# Mutational analysis of a minibinder designed against RimM

## Sequences and binding site

Target, ribosome maturation factor RimM from Bacteroidota (possibly a single domain): METIDKNSCQKIGYFQKPHGIKGALSLIFEPQYDLSLEREPTLFLELDGLLVPFFISPEGLRFRSAESAIVQLDWVDNEEQARKLSGVSVFLKEEDLVEPEEEFTVHHLVGFSVSDPQIGQIGTIERVEDYGGNLLFQIQCQGKEVLVPFNEELLIALDEDAKTMVLQCPEGIFDLE

Starting minibinder, 64 residues: RRYRVPADAVEFSNPRARERFRGRTLIAVLTPLADDNIAHLAVRAPGGPEYFLARARLEDLEPL

Backbone model:
Amino acid sequence: METIDKNSCQKIGYFQKPHGIKGALSLIFEPQYDLSLEREPTLFLELDGLLVPFFISPEGLRFRSAESAIVQLDWVDNEEQARKLSGVSVFLKEEDLVEPEEEFTVHHLVGFSVSDPQIGQIGTIERVEDYGGNLLFQIQCQGKEVLVPFNEELLIALDEDAKTMVLQCPEGIFDLE
Amino acid sequence: RRYRVPADAVEFSNPRARERFRGRTLIAVLTPLADDNIAHLAVRAPGGPEYFLARARLEDLEPL
Repeated sequence: METIDKNSCQKIGYFQKPHGIKGALSLIFEPQYDLSLEREPTLFLELDGLLVPFFISPEGLRFRSAESAIVQLDWVDNEEQARKLSGVSVFLKEEDLVEPEEEFTVHHLVGFSVSDPQIGQIGTIERVEDYGGNLLFQIQCQGKEVLVPFNEELLIALDEDAKTMVLQCPEGIFDLE
Repeated sequence: RRYRVPADAVEFSNPRARERFRGRTLIAVLTPLADDNIAHLAVRAPGGPEYFLARARLEDLEPL
């Protein structure tokens, strides 16, 4: 194959139009690729059926929204050059994709088994409560309900397939209700 | 349309590609960024799977 294998690259968006006079381009992209783009990876542009690698210039990436960014590419230095890339599809190598952090839709966590590295198995999440942006898991533990405060920094591991979670619980939480 | 170009006659956007292709003749295809004098090229080794971005003078390209 004279082109890069499509199974090794993923389309993430396209260049909409030039931005400014120095060759920057407006990139429209699927939101799940924002973390991948933050790494400033090589961008593969589809030009006449070929995937051609371009590099983002130093400090050449600036997000404008969840679905758009301004991109300055090396060797694309003026508006005329940028205009020639309008409508071009943009790909990343699969190896350069960063898995999106799962946004915690915290209600899908109901039914998960929770453990703590020091304590071991704790119990199952029965409810999630939101008190002014403060999330609490209501966990059934040995016939009692325990309220465990949650934030992402306490999460050690999550297994969606097994429906299990390892959480660093605050000390003393099981002494109170 | 394809061209041949000596690797020594192109500038690579990726500087590591220069060492990889030192002394070789590459297959090149023009990109939309090409103009009358300086071409932005997609280049590869003969039989190679990967294209690289390069620039060369149009006069240094040999049509295939």

The site comprised a largely hydrophobic run of target residues (L47, L50, V52, P53, F54 and F55), a loop bearing D74 and W75, and helical residues Q81, K84 and L85. Binder residues E11, S13, H40, L53 and R55 gathered around target W75, while binder R44 and E50 formed salt bridges with target E2 and K93, respectively.

All structures were modelled, and each mutation's effect on binding was computed rather than measured. Every candidate was built from and compared with the current lead, initially the starting design.

## S13Q and P49G

The S13Q, P49G candidate came out behind in the prediction. In its binder loop, Q13 kept serine's contacts with target F55 and W75 and added a hydrogen bond to the D74 backbone. Loop position 49 only grazed the target with either residue. Elsewhere, binder H40 lost its hydrogen bond to the target W75 backbone and binder L53 lost contact with target V52, which may have outweighed the gain.

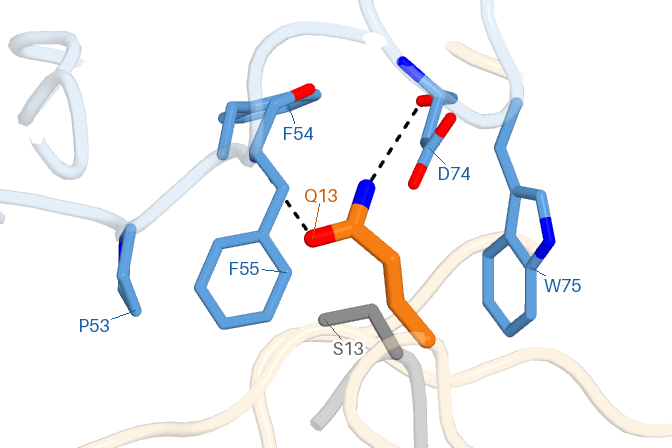
S13Q, with the old side chain in gray, the new one in orange, and target residues including F55, D74 and W75 in blue. Dashes in these pictures mark polar contacts in a single prediction; the discussion ignores those that don't recur across predictions.

## S13Q and L53F

Pairing S13Q with L53F put the candidate far behind. Binder L53, on strand 4, had rested against target V52, F54 and W75. The candidate could not be placed reliably on the target, so there were no new contacts to explain the result.

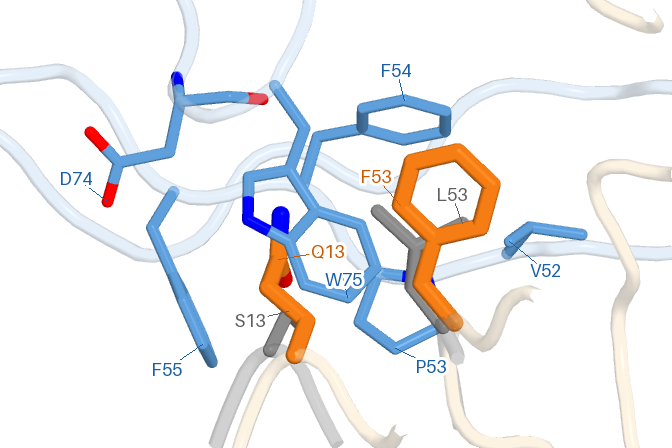
L53F and S13Q near target V52, F54, F55 and W75.

## R44Q and L53F

R44Q with L53F also fell far behind, leaving the binding mode uncertain. Glutamine on strand 3 lacked the charge that had paired binder R44 with target E2. The recurrence of L53F suggested that phenylalanine fitted poorly, although it was not tested alone.

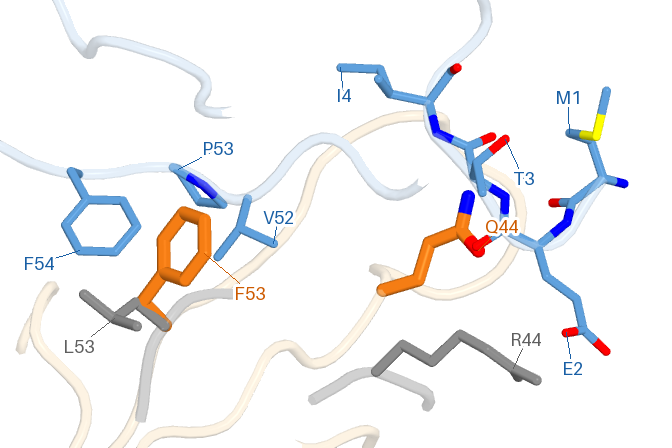
L53F and R44Q, superimposed on the earlier design's pose, with target E2, V52 and F54.

## F12A, L53W and A54W

The prediction placed F12A, L53W and A54W far behind the current lead. Binder F12 and A54 had only brushed target W75, whereas L53 lay against it. Adjacent tryptophans may have crowded strand 4, but no dependable complex was available to show this.

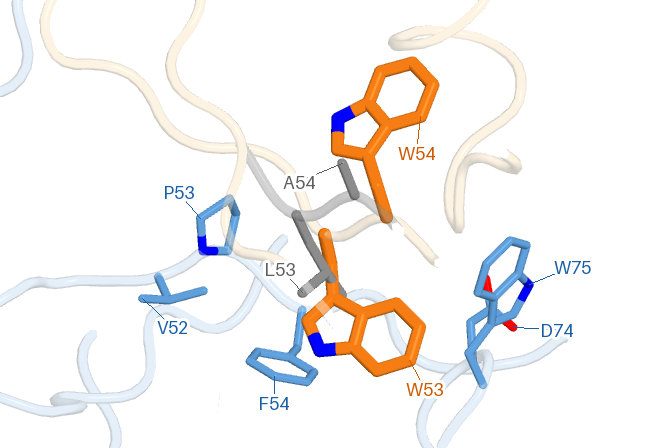
L53W and A54W beside target V52, F54 and W75.

## A42V, R44Q and E50K

Together, A42V, R44Q and E50K came out far behind, with no credible placement. The mutations enlarged the small strand 3 residue facing target V52, neutralized the partner of target E2 and reversed the charge facing target K93. Either crowding or poorer charge pairing could have contributed.

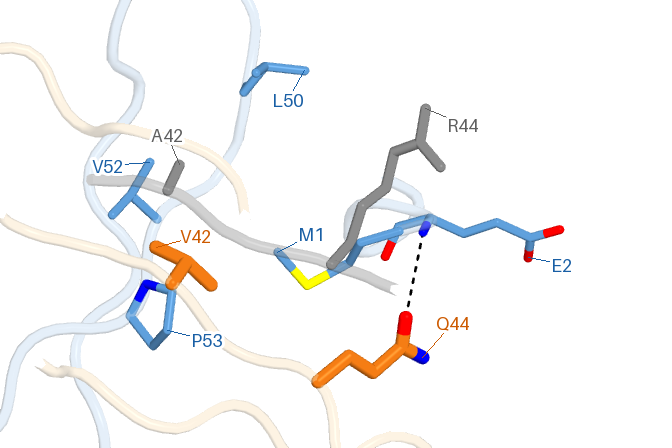
A42V and R44Q with target E2, L50 and V52.

## R2K, F12I and Y51W

The loop mutations R2K, F12I and Y51W left the candidate trailing by a wide margin, its position unresolved. Binder Y51 had lain against target T3 and L50, while F12 was marginal to the interface and R2 made no lasting contact. The larger ring at 51 was one possible cause, and altered packing within the binder was another.

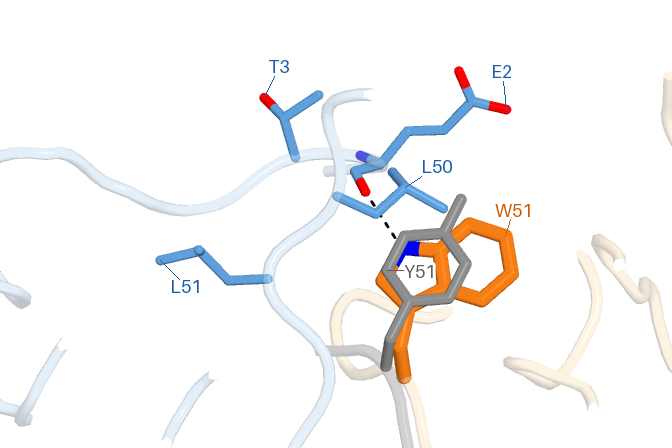
Y51W near target T3, L50 and L51.

## L33H and G48D

With L33H and G48D, the design dropped far behind and yielded no trustworthy complex. Binder L33 had reached from a loop to target F54, Q81, K84 and L85, a patch probably better suited to leucine than to polar histidine. Binder G48 had no persistent contact, but replacing it could have strained its loop.

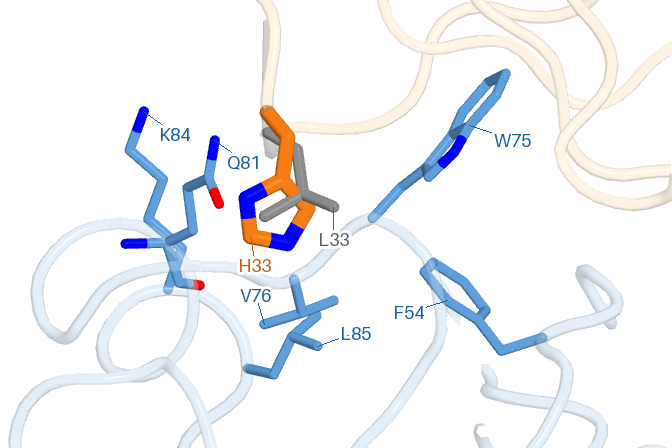
L33H among target F54, Q81, K84 and L85.

## A34S and L58R

A34S with L58R came out ahead and became the current lead. Loop residue 34 only skimmed target K84 before and after, and loop residue 58 never engaged the target consistently. Binder H40 lost its packing and hydrogen bond with target W75, and binder Y51 lost contact with target T3. The contacts did not explain the improvement.

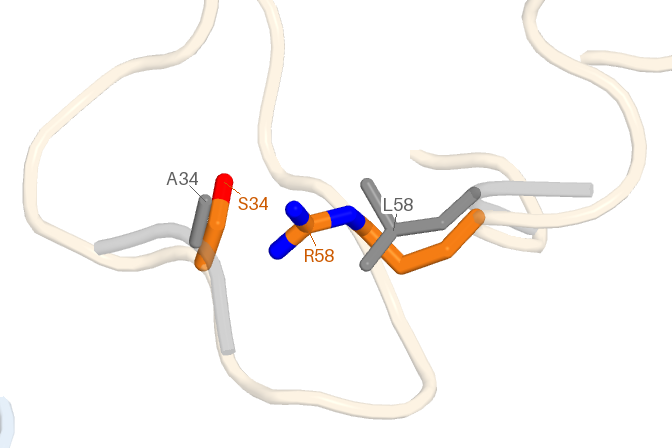
A34S and L58R, with no target residue near enough to be drawn.

## S13T, L53K and R55K

The combination of S13T, L53K and R55K finished far behind, without a reliable orientation. All three original residues had touched target W75, so disturbed packing around that ring was plausible, though no single mutation could be blamed.

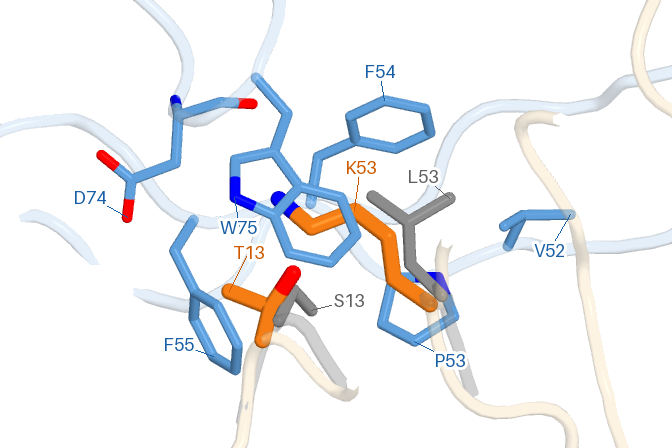
L53K and S13T, superimposed on the earlier design's pose, with target V52, F54, F55 and W75.

## S13Q and N14D

S13Q with N14D moved ahead in the prediction, and both mutations were carried forward. Binder Q13 retained contact with target F55 and W75, added F54, and hydrogen-bonded to the backbone of P53 and F55. Binder D14 lay against target F55, as asparagine had.

Glutamine's longer reach and its amide, both donor and acceptor, apparently suited this stretch of backbone. When paired with P49G, however, Q13 had bonded to target D74 instead and the candidate had fallen behind, so any benefit seemed to depend on the accompanying sequence.

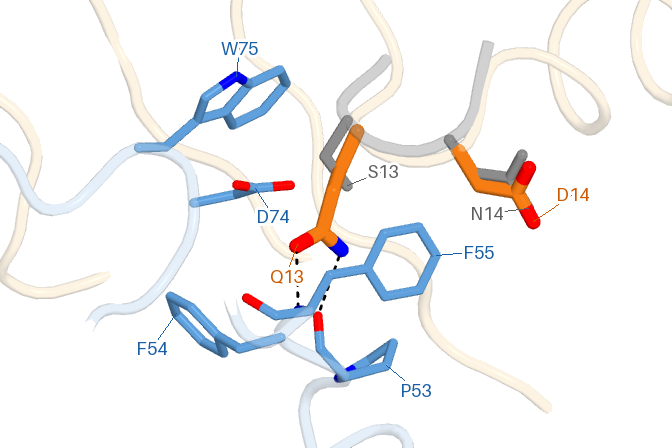
S13Q and N14D beside target P53, F54, F55 and W75.

## Q13Y and L53Y

Introducing Q13Y and L53Y sent the candidate far behind. Binder Y13 kept glutamine's packing partners and its hydrogen bond to the target F55 backbone, but exchanged the bond to P53 for one to D74, against which it also packed. Binder Y53 touched the same residues as leucine. Binder L33 gained contact with target K84, while binder A42 lost target V52, suggesting that the new rings shifted the interface unfavorably.

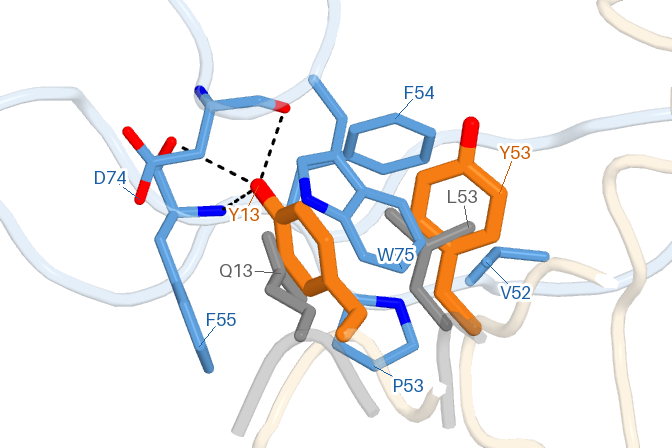
Q13Y and L53Y with target V52, P53, F55, D74 and W75.

## E50R, Y51H and L53F

E50R, Y51H and L53F together lagged far behind and gave no well-defined complex. Arginine put a positive charge where binder E50 had paired with target K93, and histidine offered target L50 a smaller, more polar ring. L53F was again present, but its share remained unknown.

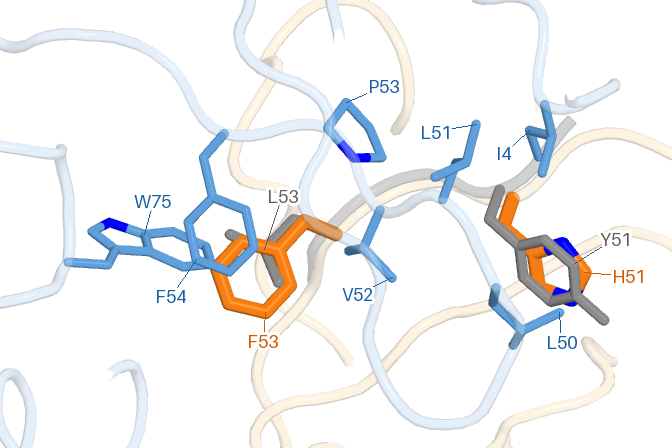
L53F and Y51H near target L50, V52, F54 and W75.

## D14L and E50F

The D14L, E50F candidate came out far behind, its placement too uncertain to interpret. Binder D14 had contacted target F55, and binder E50 had paired with target K93. Replacing both acids with hydrophobic residues may have been unsuitable for these loops.

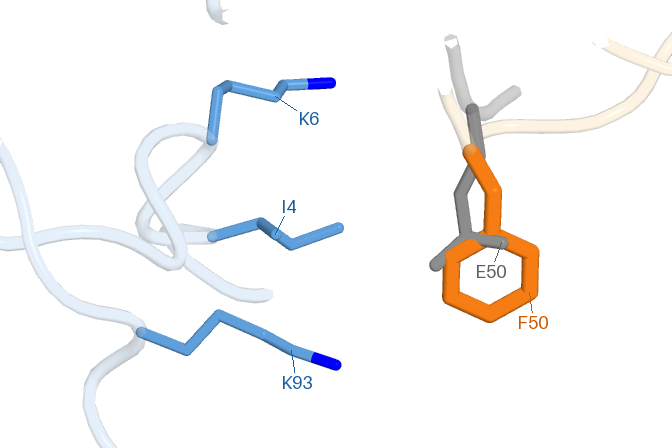
E50F with target I4, K6 and K93.

## E50D and L53Y

E50D with L53Y came out about level, and the current lead was kept. The shorter binder D50 lost the salt bridge to target K93, while Y53 preserved packing against target V52, F54 and W75. Position 53 could therefore accommodate an aromatic ring, which pointed to Q13Y, alone or in combination, as the likelier problem in the double-tyrosine candidate.

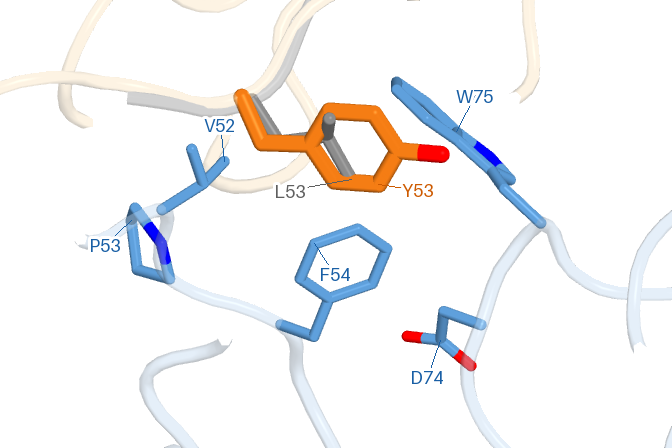
L53Y beside target V52, F54 and W75.

## E11D and P49E

E11D and P49E made little difference to the prediction and were not retained. Binder D11 still touched target W75, so glutamate's extra length appeared unnecessary. Binder E49 made only glancing contact with target T3 and I4, where proline had made none that persisted.

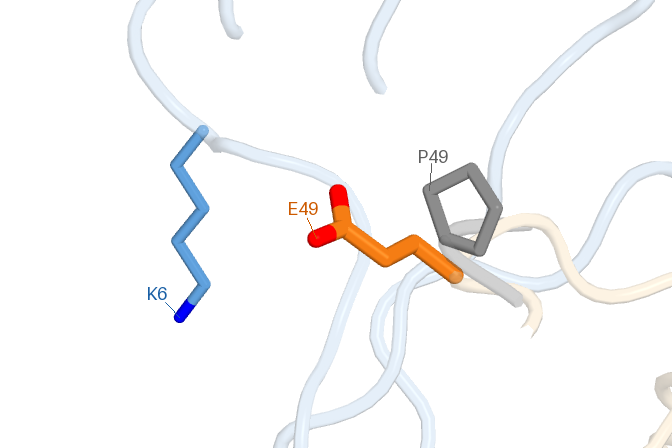
P49E with target K6.

## P49T and E50D

The P49T, E50D candidate roughly tied with the current lead, which stayed unchanged. Both new loop residues merely grazed target I4. The salt bridge to target K93 again disappeared without an evident net cost, suggesting that it was dispensable.

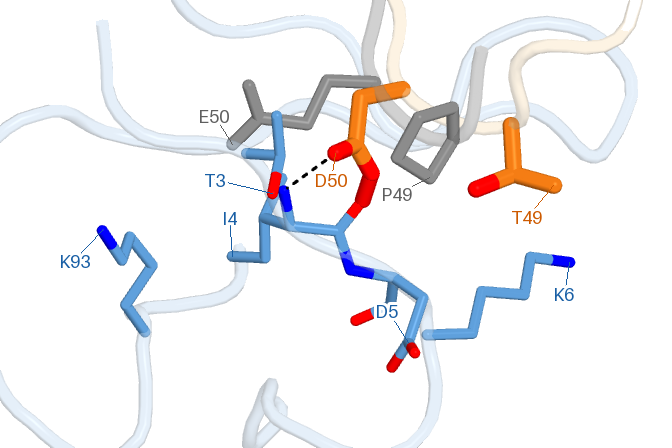
E50D and P49T near target T3, I4 and K93.

## F52L, L53R and D60A

F52L, L53R and D60A came out ahead and were all adopted. Binder R53 maintained leucine's contacts with target V52, F54 and W75 and added a hydrogen bond to the D74 backbone. Its strand 4 neighbor at 52 only brushed target P53 before and after, and loop residue 60 made no sustained contact. Arginine's ability to pack with its aliphatic stem while bonding through its tip offered a plausible explanation, although the three mutations were not separated.

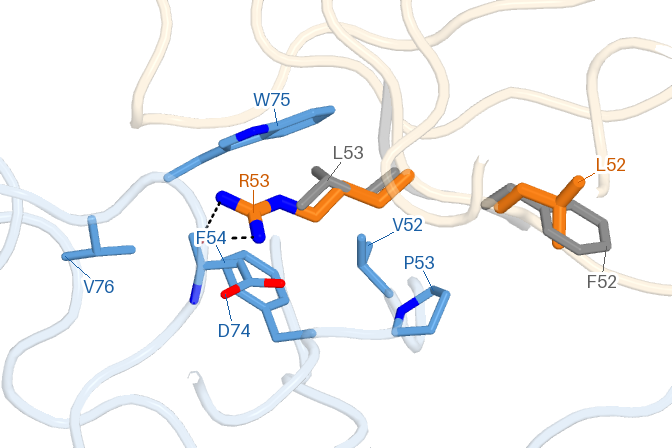
L53R and F52L with target V52, P53, F54, D74 and W75.

## Final design

The best design carried S13Q, N14D, A34S, F52L, L53R, L58R and D60A. It came out far ahead of the starting design, and its interface was predicted with confidence.

Final sequence: RRYRVPADAVEFQDPRARERFRGRTLIAVLTPLSDDNIAHLAVRAPGGPEYLRARARREALEPL

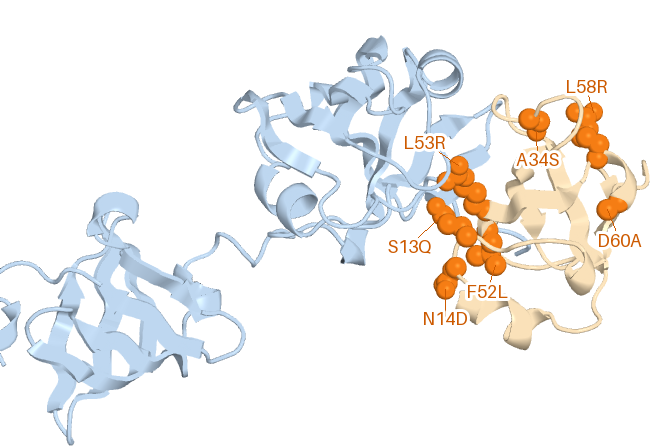
The whole final complex, with the target in pale blue, the binder in pale orange and side chains differing from the start as orange spheres.

## What the predictions favored

The predictions favored covering the target's hydrophobic surface while hydrogen-bonding to nearby backbone. At binder position 13, they favored glutamine, accompanied by D14, reaching the backbone of target P53 and F55. At binder position 53, leucine, tyrosine and arginine could all cover target V52, F54 and W75, with arginine also reaching the D74 backbone.

The remaining packing came from binder L33 against target F54 and the helical patch, small A42 against target V52, V29 and Y51 against target L50, T31 and P32 against target L47, and E11 and R55 against target W75. Either acidic residue was tolerated at binder position 50.

The predictions disfavored candidates with tyrosine at binder position 13, histidine at 33, a basic or aromatic residue at 50, or phenylalanine, tryptophan or lysine at 53, as well as those replacing binder A42, R44 or Y51. Each of these changes came with other mutations, so they marked risks to avoid rather than established individual effects.